# A minibinder against a condensation domain-containing protein

The starting design is a 70-residue minibinder that lays its third strand along a strand of the target, a condensation domain-containing protein from Kineosporiaceae, and rests its helix against a target helix. All structures are predictions, and every effect on binding is computed from them rather than measured.

Target: MGSESLPLWSVTLTVAGEAVDVCEVRAALDRLLAQHPFLSSVRYSATRAELRYWDEARDVDDAAAMALRLWPEHRVSAGLPAWSVAGLEVVDRATVEHRAQATGRHRRGLSARRPRTLDLIGDIAPW

Starting design: QPSAKRIRYGDVEIEIYPAKPTYLKLWFDEDGMAYLEIESEDERLEFSFDASDPSEFLEFFEALLEALRR

Predicted structure:
């Protein structure tokens, strides 16, 4: 009898398309976060958005497939623009933590906190 | 027991090995190219594709993900 927790993956989905009023983009992203409060950060402009979140998945391909499957559904429910996938990155947790150390951004974060302090939870900002 | 699988898009053929990947990155540039990086413990594979039809390429990419699951 086995019990197991699934690995964590950092998923970054980038979508892009024709320009839309930035205020409308922000309002739609606010709705998206309200529906899915597990997003780590969102960056946006009138033509693009970058969505970053943690996903528990068996492997990298499951995390990638879920991101592509869920985007059309989330876009419609939140009223986001009809933008298409411009990029997708799926990275294991250890690599994300290593990258954060390598940038030196977390040098002062030698405290016991996890290395994702820079992205802060639920953050939406323009680029 | 899983054997290597081959899938093709345009002039590029990808051979998939049994090792599970731990990293995946896909992105499109402004010139109609798509770039794909796949890493596992033993290998790093990098591909570029003529993806002037991004929707068609994403269908291929979803098929690639299906092949990786098996």
């Amino acid at each position: 009898m086995g019990s197991e927790s699934l690995p964590l993956w950092s998923v970054t989905l980038t979508v892009a398309g024709e320009a839309v009023d930035v205020c409308e983009v922000r309002a739609a992203l606010d709705r998206l976060l309200a529906q899915h409060p597990f997003l780590s950060s969102v960056r946006y402009s009138a033509t693009r958005a970058e969505l970053r979140y943690w996903d528990e998945a068996r492997d990298v391909d499951d995390a990638a497939a879920m991101a592509l499957r869920l985007w059309p559904e989330h876009r419609v429910s939140a009223g986001l623009p009809a933008w298409s996938v411009a990029g997708l990155e799926v990275v294991d947790r250890a690599t994300v933590e290593h990258r954060a150390q390598a940038t030196g951004r977390h040098r002062r974060g030698l405290s016991a906190r996890r290395p994702r302090t820079l992205d802060l939870i639920g953050d939406i900002a323009p680029w | 027991q899983p054997s290597a699988k081959r899938i093709r898009y345009g002039d590029v053929e990808i051979e998939i090995y049994p090792a599970k990947p731990t990293y995946l990155k896909l992105w499109f540039d402004e010139d109609g190219m798509a770039y794909l990086e796949i890493e596992s413990e033993d290998e790093r594979l990098e591909f570029s594709f003529d993806a002037s039809d991004p929707s068609e390429f994403l269908e291929f990419f979803e098929a690639l993900l299906e092949a990786l699951r098996r």

Binder Leu24, Leu26 and Phe28 make backbone hydrogen bonds with target Val90, Leu88 and Ala86, while binder Tyr23 hydrogen-bonds to target Glu89. From the binder's helix, Phe61 touches target Leu68, and Leu65 touches target Asp61, Ala64 and Ala65. Just beyond it, binder Arg69 forms a salt bridge with target Asp62.

Each design makes one substitution in the running best, which at first is the starting design.

## Lys25 to Val

The complex with the binder bearing Lys25 to Val is predicted to be looser than with the running best. Both side chains touch target Glu89 from the pairing strand, but neighboring binder Tyr23 now loses its hydrogen bond and packing with Glu89 and meets target Arg99. Valine may be a poor neighbor for this acidic group.

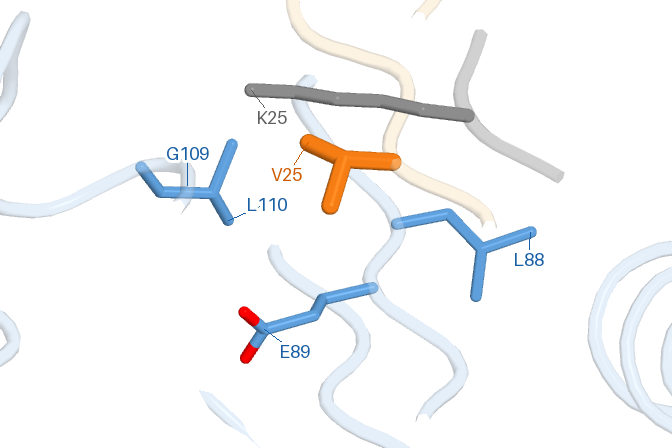
Lys25 to Val near target Leu88, Glu89 and Leu110, with the old side chain gray, the new one orange and target residues blue. Throughout, dashed lines are the polar contacts of just the one model drawn; only those that persist from model to model count as bonds in the text.

## Leu26 to Pro

For the Leu26 to Pro variant, predicted affinity falls. Proline keeps a backbone hydrogen bond with target Leu88 and packs against it, but binder Phe28 loses target Val85. Proline is smaller than leucine and lacks an amide hydrogen, and both features could unsettle the paired strand.

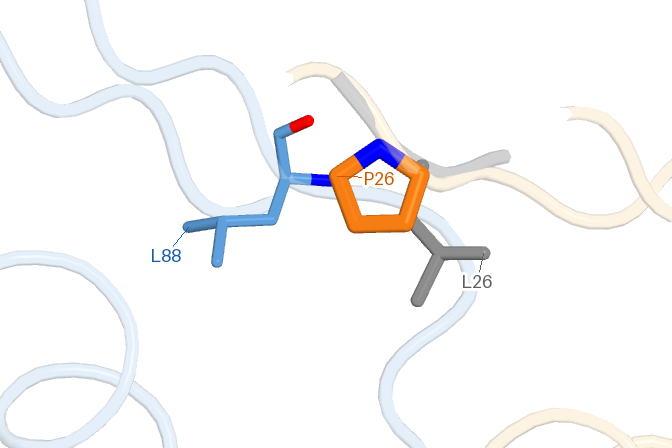
Leu26 to Pro beside target Leu88.

## Leu65 to Val

With Leu65 to Val, the binder is expected to bind less tightly. This helix position still touches target Asp61, Ala64 and Ala65. Elsewhere, binder Phe28 loses target Val85, while binder Lys20 and Arg69 gain contacts with target Asp59 and Ala65. The shorter valine, less suited to helices, probably fits the same patch less well.

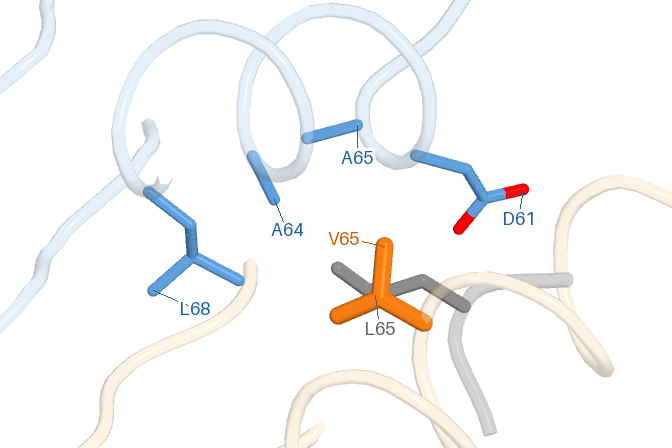
Leu65 to Val with target Asp61, Ala64, Ala65 and Leu68.

## Leu65 to Tyr

Leu65 to Tyr puts predicted binding far below the running best. The binder has no reliable placement on the target, so the new contacts are unknown. A large aromatic ring may not fit where leucine lies against the target's two alanines.

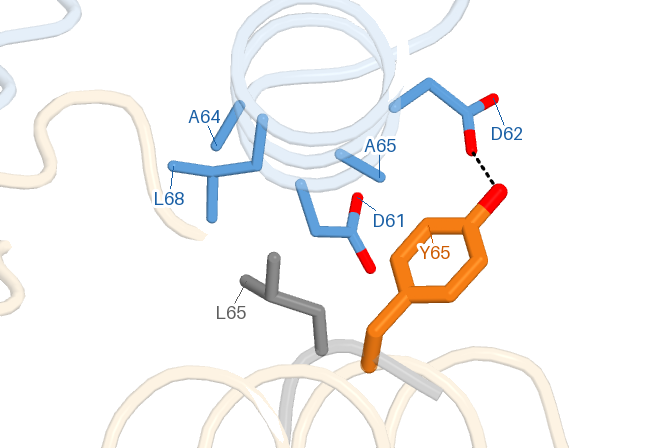
Leu65 to Tyr with target Asp61, Asp62, Ala64, Ala65 and Leu68.

## Leu65 to Met

With Leu65 to Met introduced, computed affinity drops sharply. Again, the complex cannot be modelled with confidence. Methionine is hydrophobic and close to leucine in size, so the three replacements together suggest that this patch of target helix selects for leucine's shape.

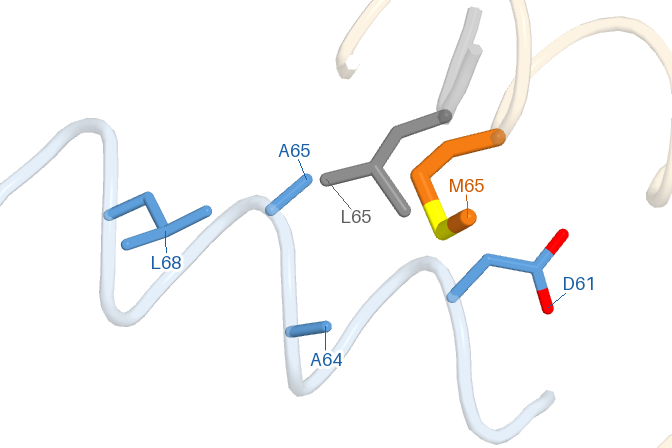
Leu65 to Met with target Asp61, Ala64, Ala65 and Leu68.

## Pro21 to Ile

The complex is predicted to be tighter when the binder carries Pro21 to Ile. Both residues touch target Val60 from the loop before the pairing strand, and binder Tyr23 gains a contact with target Arg99. Isoleucine may cover the nonpolar valine better or give the loop more freedom. This design becomes the running best.

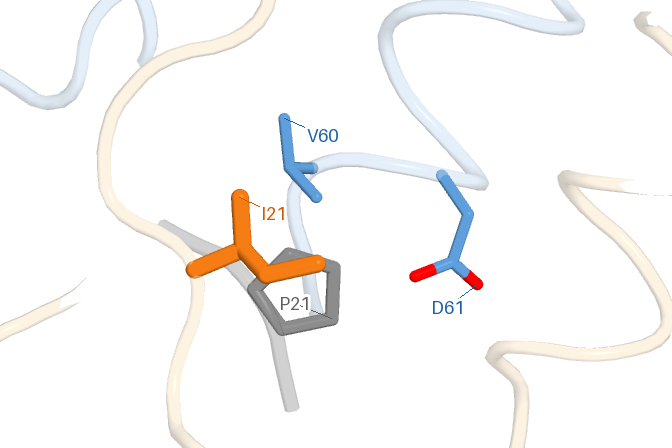
Pro21 to Ile near target Val60 and Asp61.

## Tyr23 to Ile

For the Tyr23 to Ile variant, predicted affinity stays about level. Tyrosine hydrogen-bonds to target Glu89 and touches Val91 and Arg99, whereas isoleucine touches only Val91 and Thr95. Nonpolar packing on Val91 may matter more at this strand position than the hydrogen bond does. Tyr23 is retained.

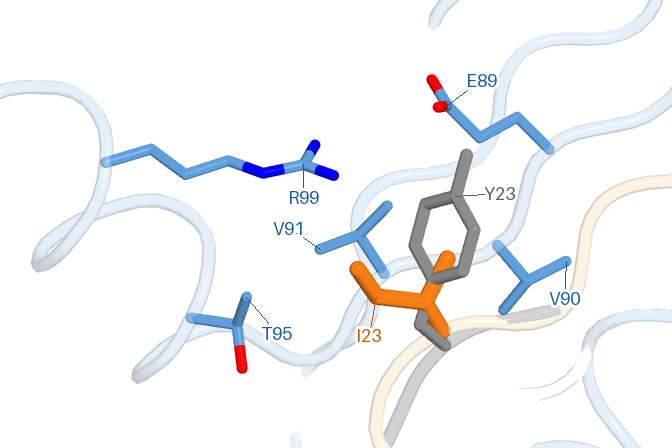
Tyr23 to Ile with target Glu89, Val91, Thr95 and Arg99.

## Leu26 to Asn

With Leu26 to Asn, the binder is expected to bind less tightly. The backbone hydrogen bond with target Leu88 survives, but binder Glu62 loses its contact with target Leu68. A polar amide is probably a poor stand-in for leucine's hydrophobic bulk, which may support the packing around the paired strands.

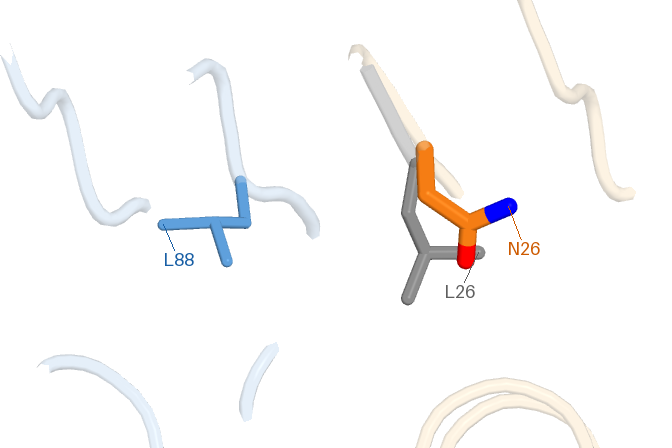
Leu26 to Asn beside target Leu88.

## Lys25 to Gln

Lys25 to Gln moves predicted binding up from the running best. Lysine packs against target Glu89, while glutamine only grazes Leu88 and Glu89. Elsewhere, binder Leu58 reaches target Leu68 and binder Arg69 gains a salt bridge with target Asp59, though binder Leu65 loses target Ala64.

The benefit may therefore come from how the whole binder settles. Taken with the valine design, this suggests that the position suits a long polar side chain and needs no positive charge. Gln25 joins Ile21 in the running best.

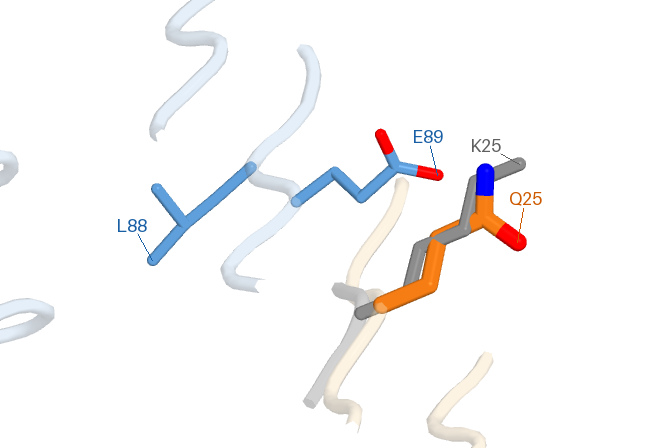
Lys25 to Gln near target Leu88 and Glu89.

## Tyr23 to Phe

With Tyr23 to Phe introduced, computed affinity holds roughly steady. Removing the hydroxyl removes the hydrogen bond to target Glu89, but the ring still touches Glu89 and Val91 and also meets Arg99. Binder Gln25 now hydrogen-bonds to Glu89, and binder Glu39 forms a salt bridge with Arg99, which may compensate. The running best keeps tyrosine.

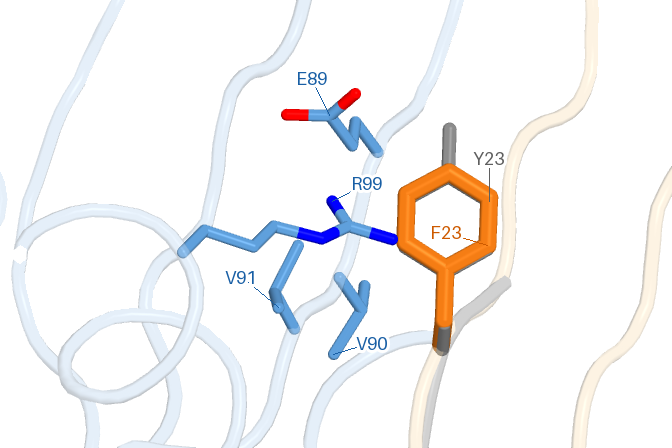
Tyr23 to Phe with target Glu89, Val91 and Arg99.

## Arg69 to Lys

The complex bearing Arg69 to Lys is predicted to be about as tight as with the running best. Arginine bridges to target Asp59, Asp61 and Asp62 but lies close to the like-charged target Arg58. Lysine keeps the bridges to Asp59 and Asp61 and sheds both the Asp62 bridge and that unfavorable neighbor, changes that plausibly cancel. Arg69 stays.

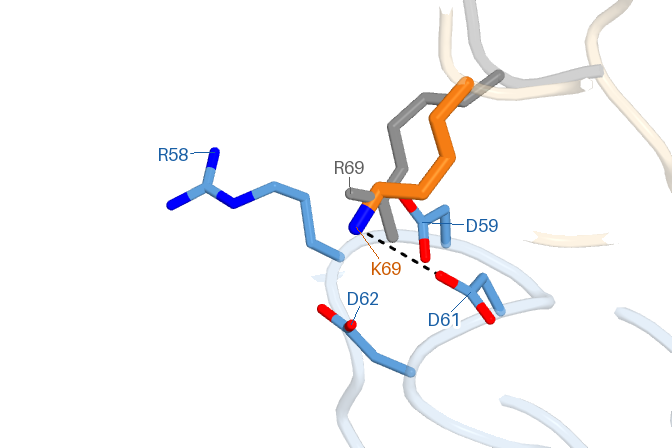
Arg69 to Lys among target Arg58, Asp59, Asp61 and Asp62.

## Phe28 to Leu

For the Phe28 to Leu variant, predicted affinity falls steeply. Leucine keeps the backbone hydrogen bond and packing with target Ala86 but no longer touches Val85. The binder shifts, gaining some contacts while its Leu58 loses target Leu68 and its Arg69 loses target Asp59. The broad ring appears to anchor this end of the strand.

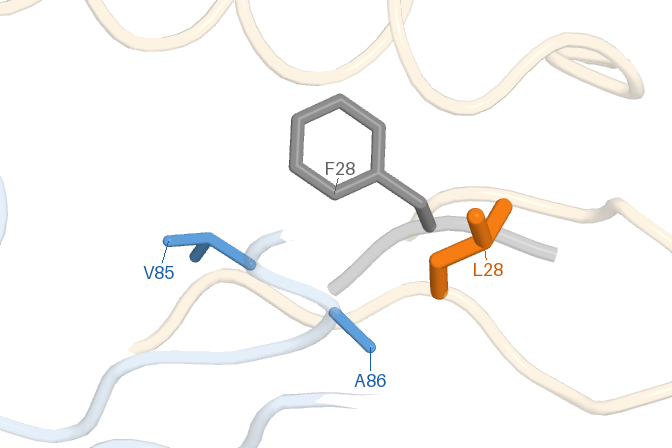
Phe28 to Leu against target Val85 and Ala86.

## Pro54 to Val

With Pro54 to Val, the binder is expected to bind about as tightly. Proline, early in the binder's helix, has no stable contact with the target, and valine only brushes target Val85. Binder Leu58 also reaches Val85, and binder Glu39 pairs with target Arg99. The position seems too peripheral to matter much, and proline is kept.

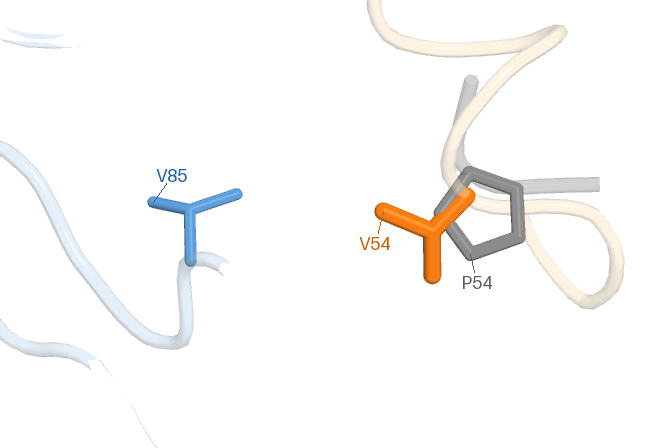
Pro54 to Val near target Val85.

## Leu58 to Gln

Leu58 to Gln takes predicted binding far below the running best. Leucine packs against target Leu68 from the binder's helix, whereas glutamine finds no lasting partner. The binder repositions, its Phe28 leaving target Val85 and its Arg69 losing the bridge to target Asp59. A polar group probably cannot sustain this hydrophobic contact between helices.

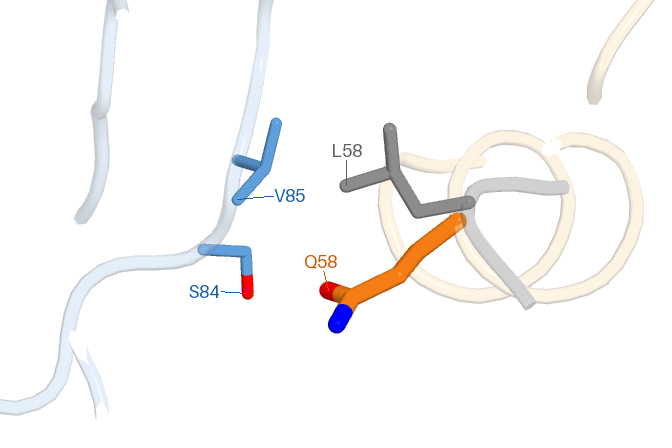
Leu58 to Gln near target Ser84 and Val85, with the old binder superposed on the new pose.

## Phe61 to Tyr

With Phe61 to Tyr introduced, computed affinity drops sharply. Phenylalanine touches target Leu68 and Leu88, spanning the target's helix and strand, while tyrosine only skims Ala64. The binder moves, and its Leu58 also loses target Leu68. The added hydroxyl likely finds neither room nor a hydrogen-bond partner between these leucines.

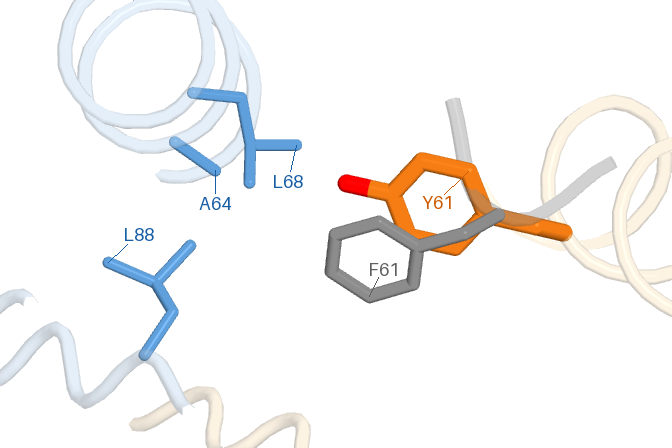
Phe61 to Tyr with target Ala64, Leu68 and Leu88.

## Leu26 to Ala

The complex is predicted to be much looser when the binder carries Leu26 to Ala. The backbone hydrogen bond with target Leu88 persists, but the binder sits differently. It gains a few contacts while its Phe28 loses target Val85 and its Arg69 loses target Asp59. Alanine probably leaves a gap in the packing that holds the strand in position.

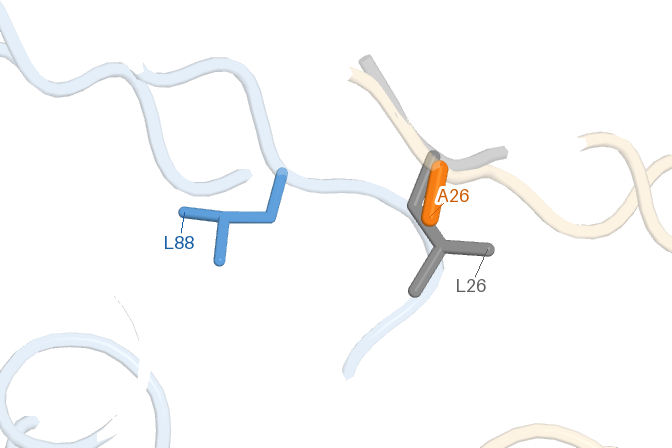
Leu26 to Ala beside target Leu88.

## Asp42 to Val

For the Asp42 to Val variant, predicted affinity rises. Neither residue makes a stable contact with the target from this binder loop, so the contacts do not explain the gain. An indirect effect through loop shape or the lost negative charge is possible. Val42 is carried forward with Ile21 and Gln25.

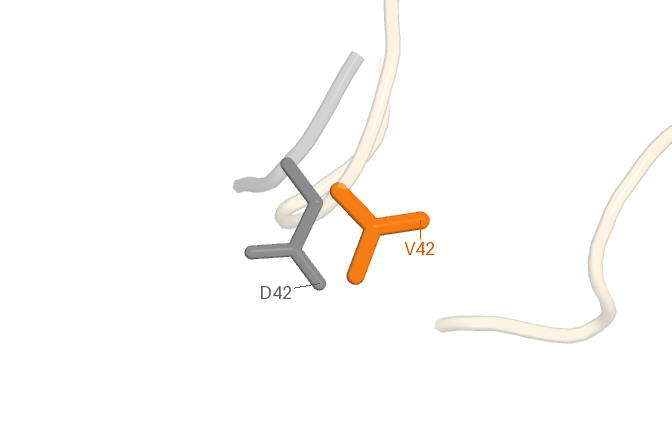
Asp42 to Val, with the old binder superposed on the new pose and no target residue close enough to draw.

## Leu58 to Gln alongside Val42

With Leu58 to Gln in the new running best, the binder is expected to bind far less tightly. Glutamine again gives up leucine's contact with target Leu68, and binder Glu62 loses that residue too. The same result in both backgrounds supports a need for hydrophobic packing here.

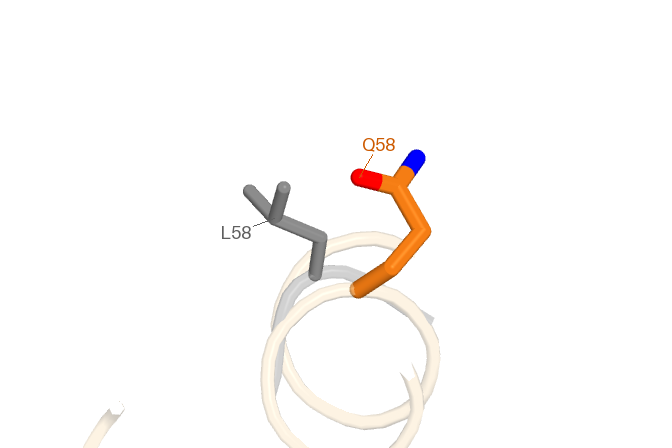
Leu58 to Gln, with the old binder superposed on the new pose and no target residue near enough to show.

## Leu26 to Ala alongside Val42

Leu26 to Ala sends predicted binding far below the running best. The backbone still bonds to target Leu88, and binder Gln25 and Leu65 gain contacts with target Glu89 and Ala64, but binder Glu62 loses target Leu68. Every replacement at position 26 keeps that backbone bond, which suggests that leucine's side chain makes a contribution of its own.

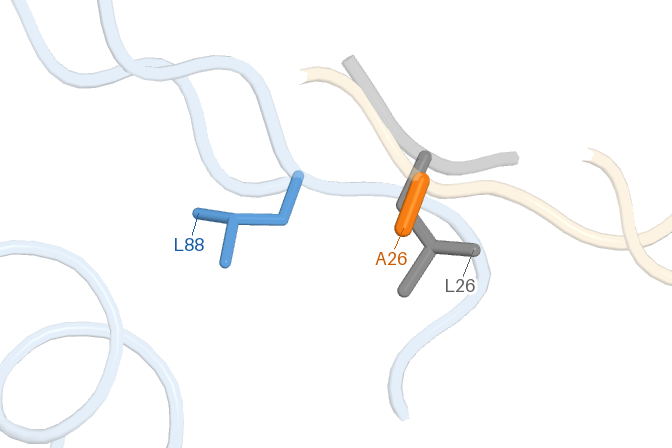
Leu26 to Ala in the Val42 background, beside target Leu88.

## The final design

The best design overall combines Pro21 to Ile, Lys25 to Gln and Asp42 to Val. It is predicted to bind far more tightly than the starting design, with a confidently modelled interface.

Final design: QPSAKRIRYGDVEIEIYPAKITYLQLWFDEDGMAYLEIESEVERLEFSFDASDPSEFLEFFEALLEALRR

Its strand pairing extends to a backbone hydrogen bond between binder Thr22 and target Asp92, and binder Gln25 rests against target Leu110. Binder Glu37 and Glu39 form salt bridges with target Arg108 and Arg99.

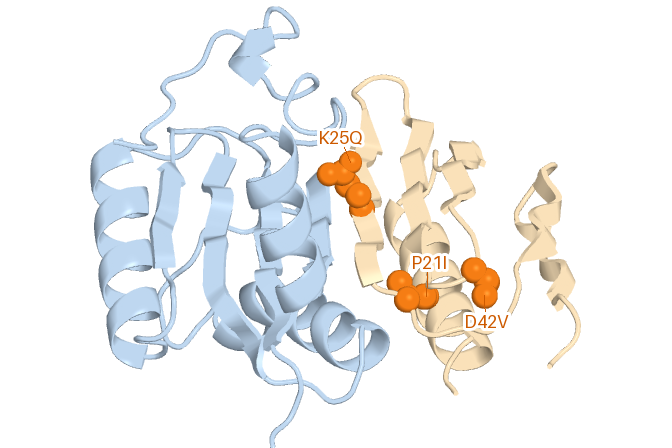
The final complex, with the target pale blue, the binder pale orange and the side chains that differ from the start as orange spheres.

## What the target wants from a binder

The predictions favor a binder strand paired with the target from Ala86 to Asp92, supported by closely fitted hydrophobic side chains. On the strand, that means leucine at binder position 26 and phenylalanine at 28, over target Val85 and Ala86. On the helix, it means Leu58 against target Leu68, Phe61 between target Leu68 and Leu88, and Leu65 against the target helix near Asp61.

Around this core, the predictions favor isoleucine at binder position 21 against target Val60, glutamine at 25 and, for unclear reasons, valine at 42. Position 23 accepts tyrosine, phenylalanine or isoleucine over target Val91, and position 54 accepts proline or valine. Arginine and lysine serve about equally at 69, facing the target's cluster of aspartates.

The changes to avoid, by these predictions, are valine at binder position 25, smaller side chains at 26 or 28, and polar groups at 26, 58 or 61. At 65, even valine and methionine are predicted to weaken binding, as is tyrosine, so side-chain shape appears to matter along with hydrophobicity.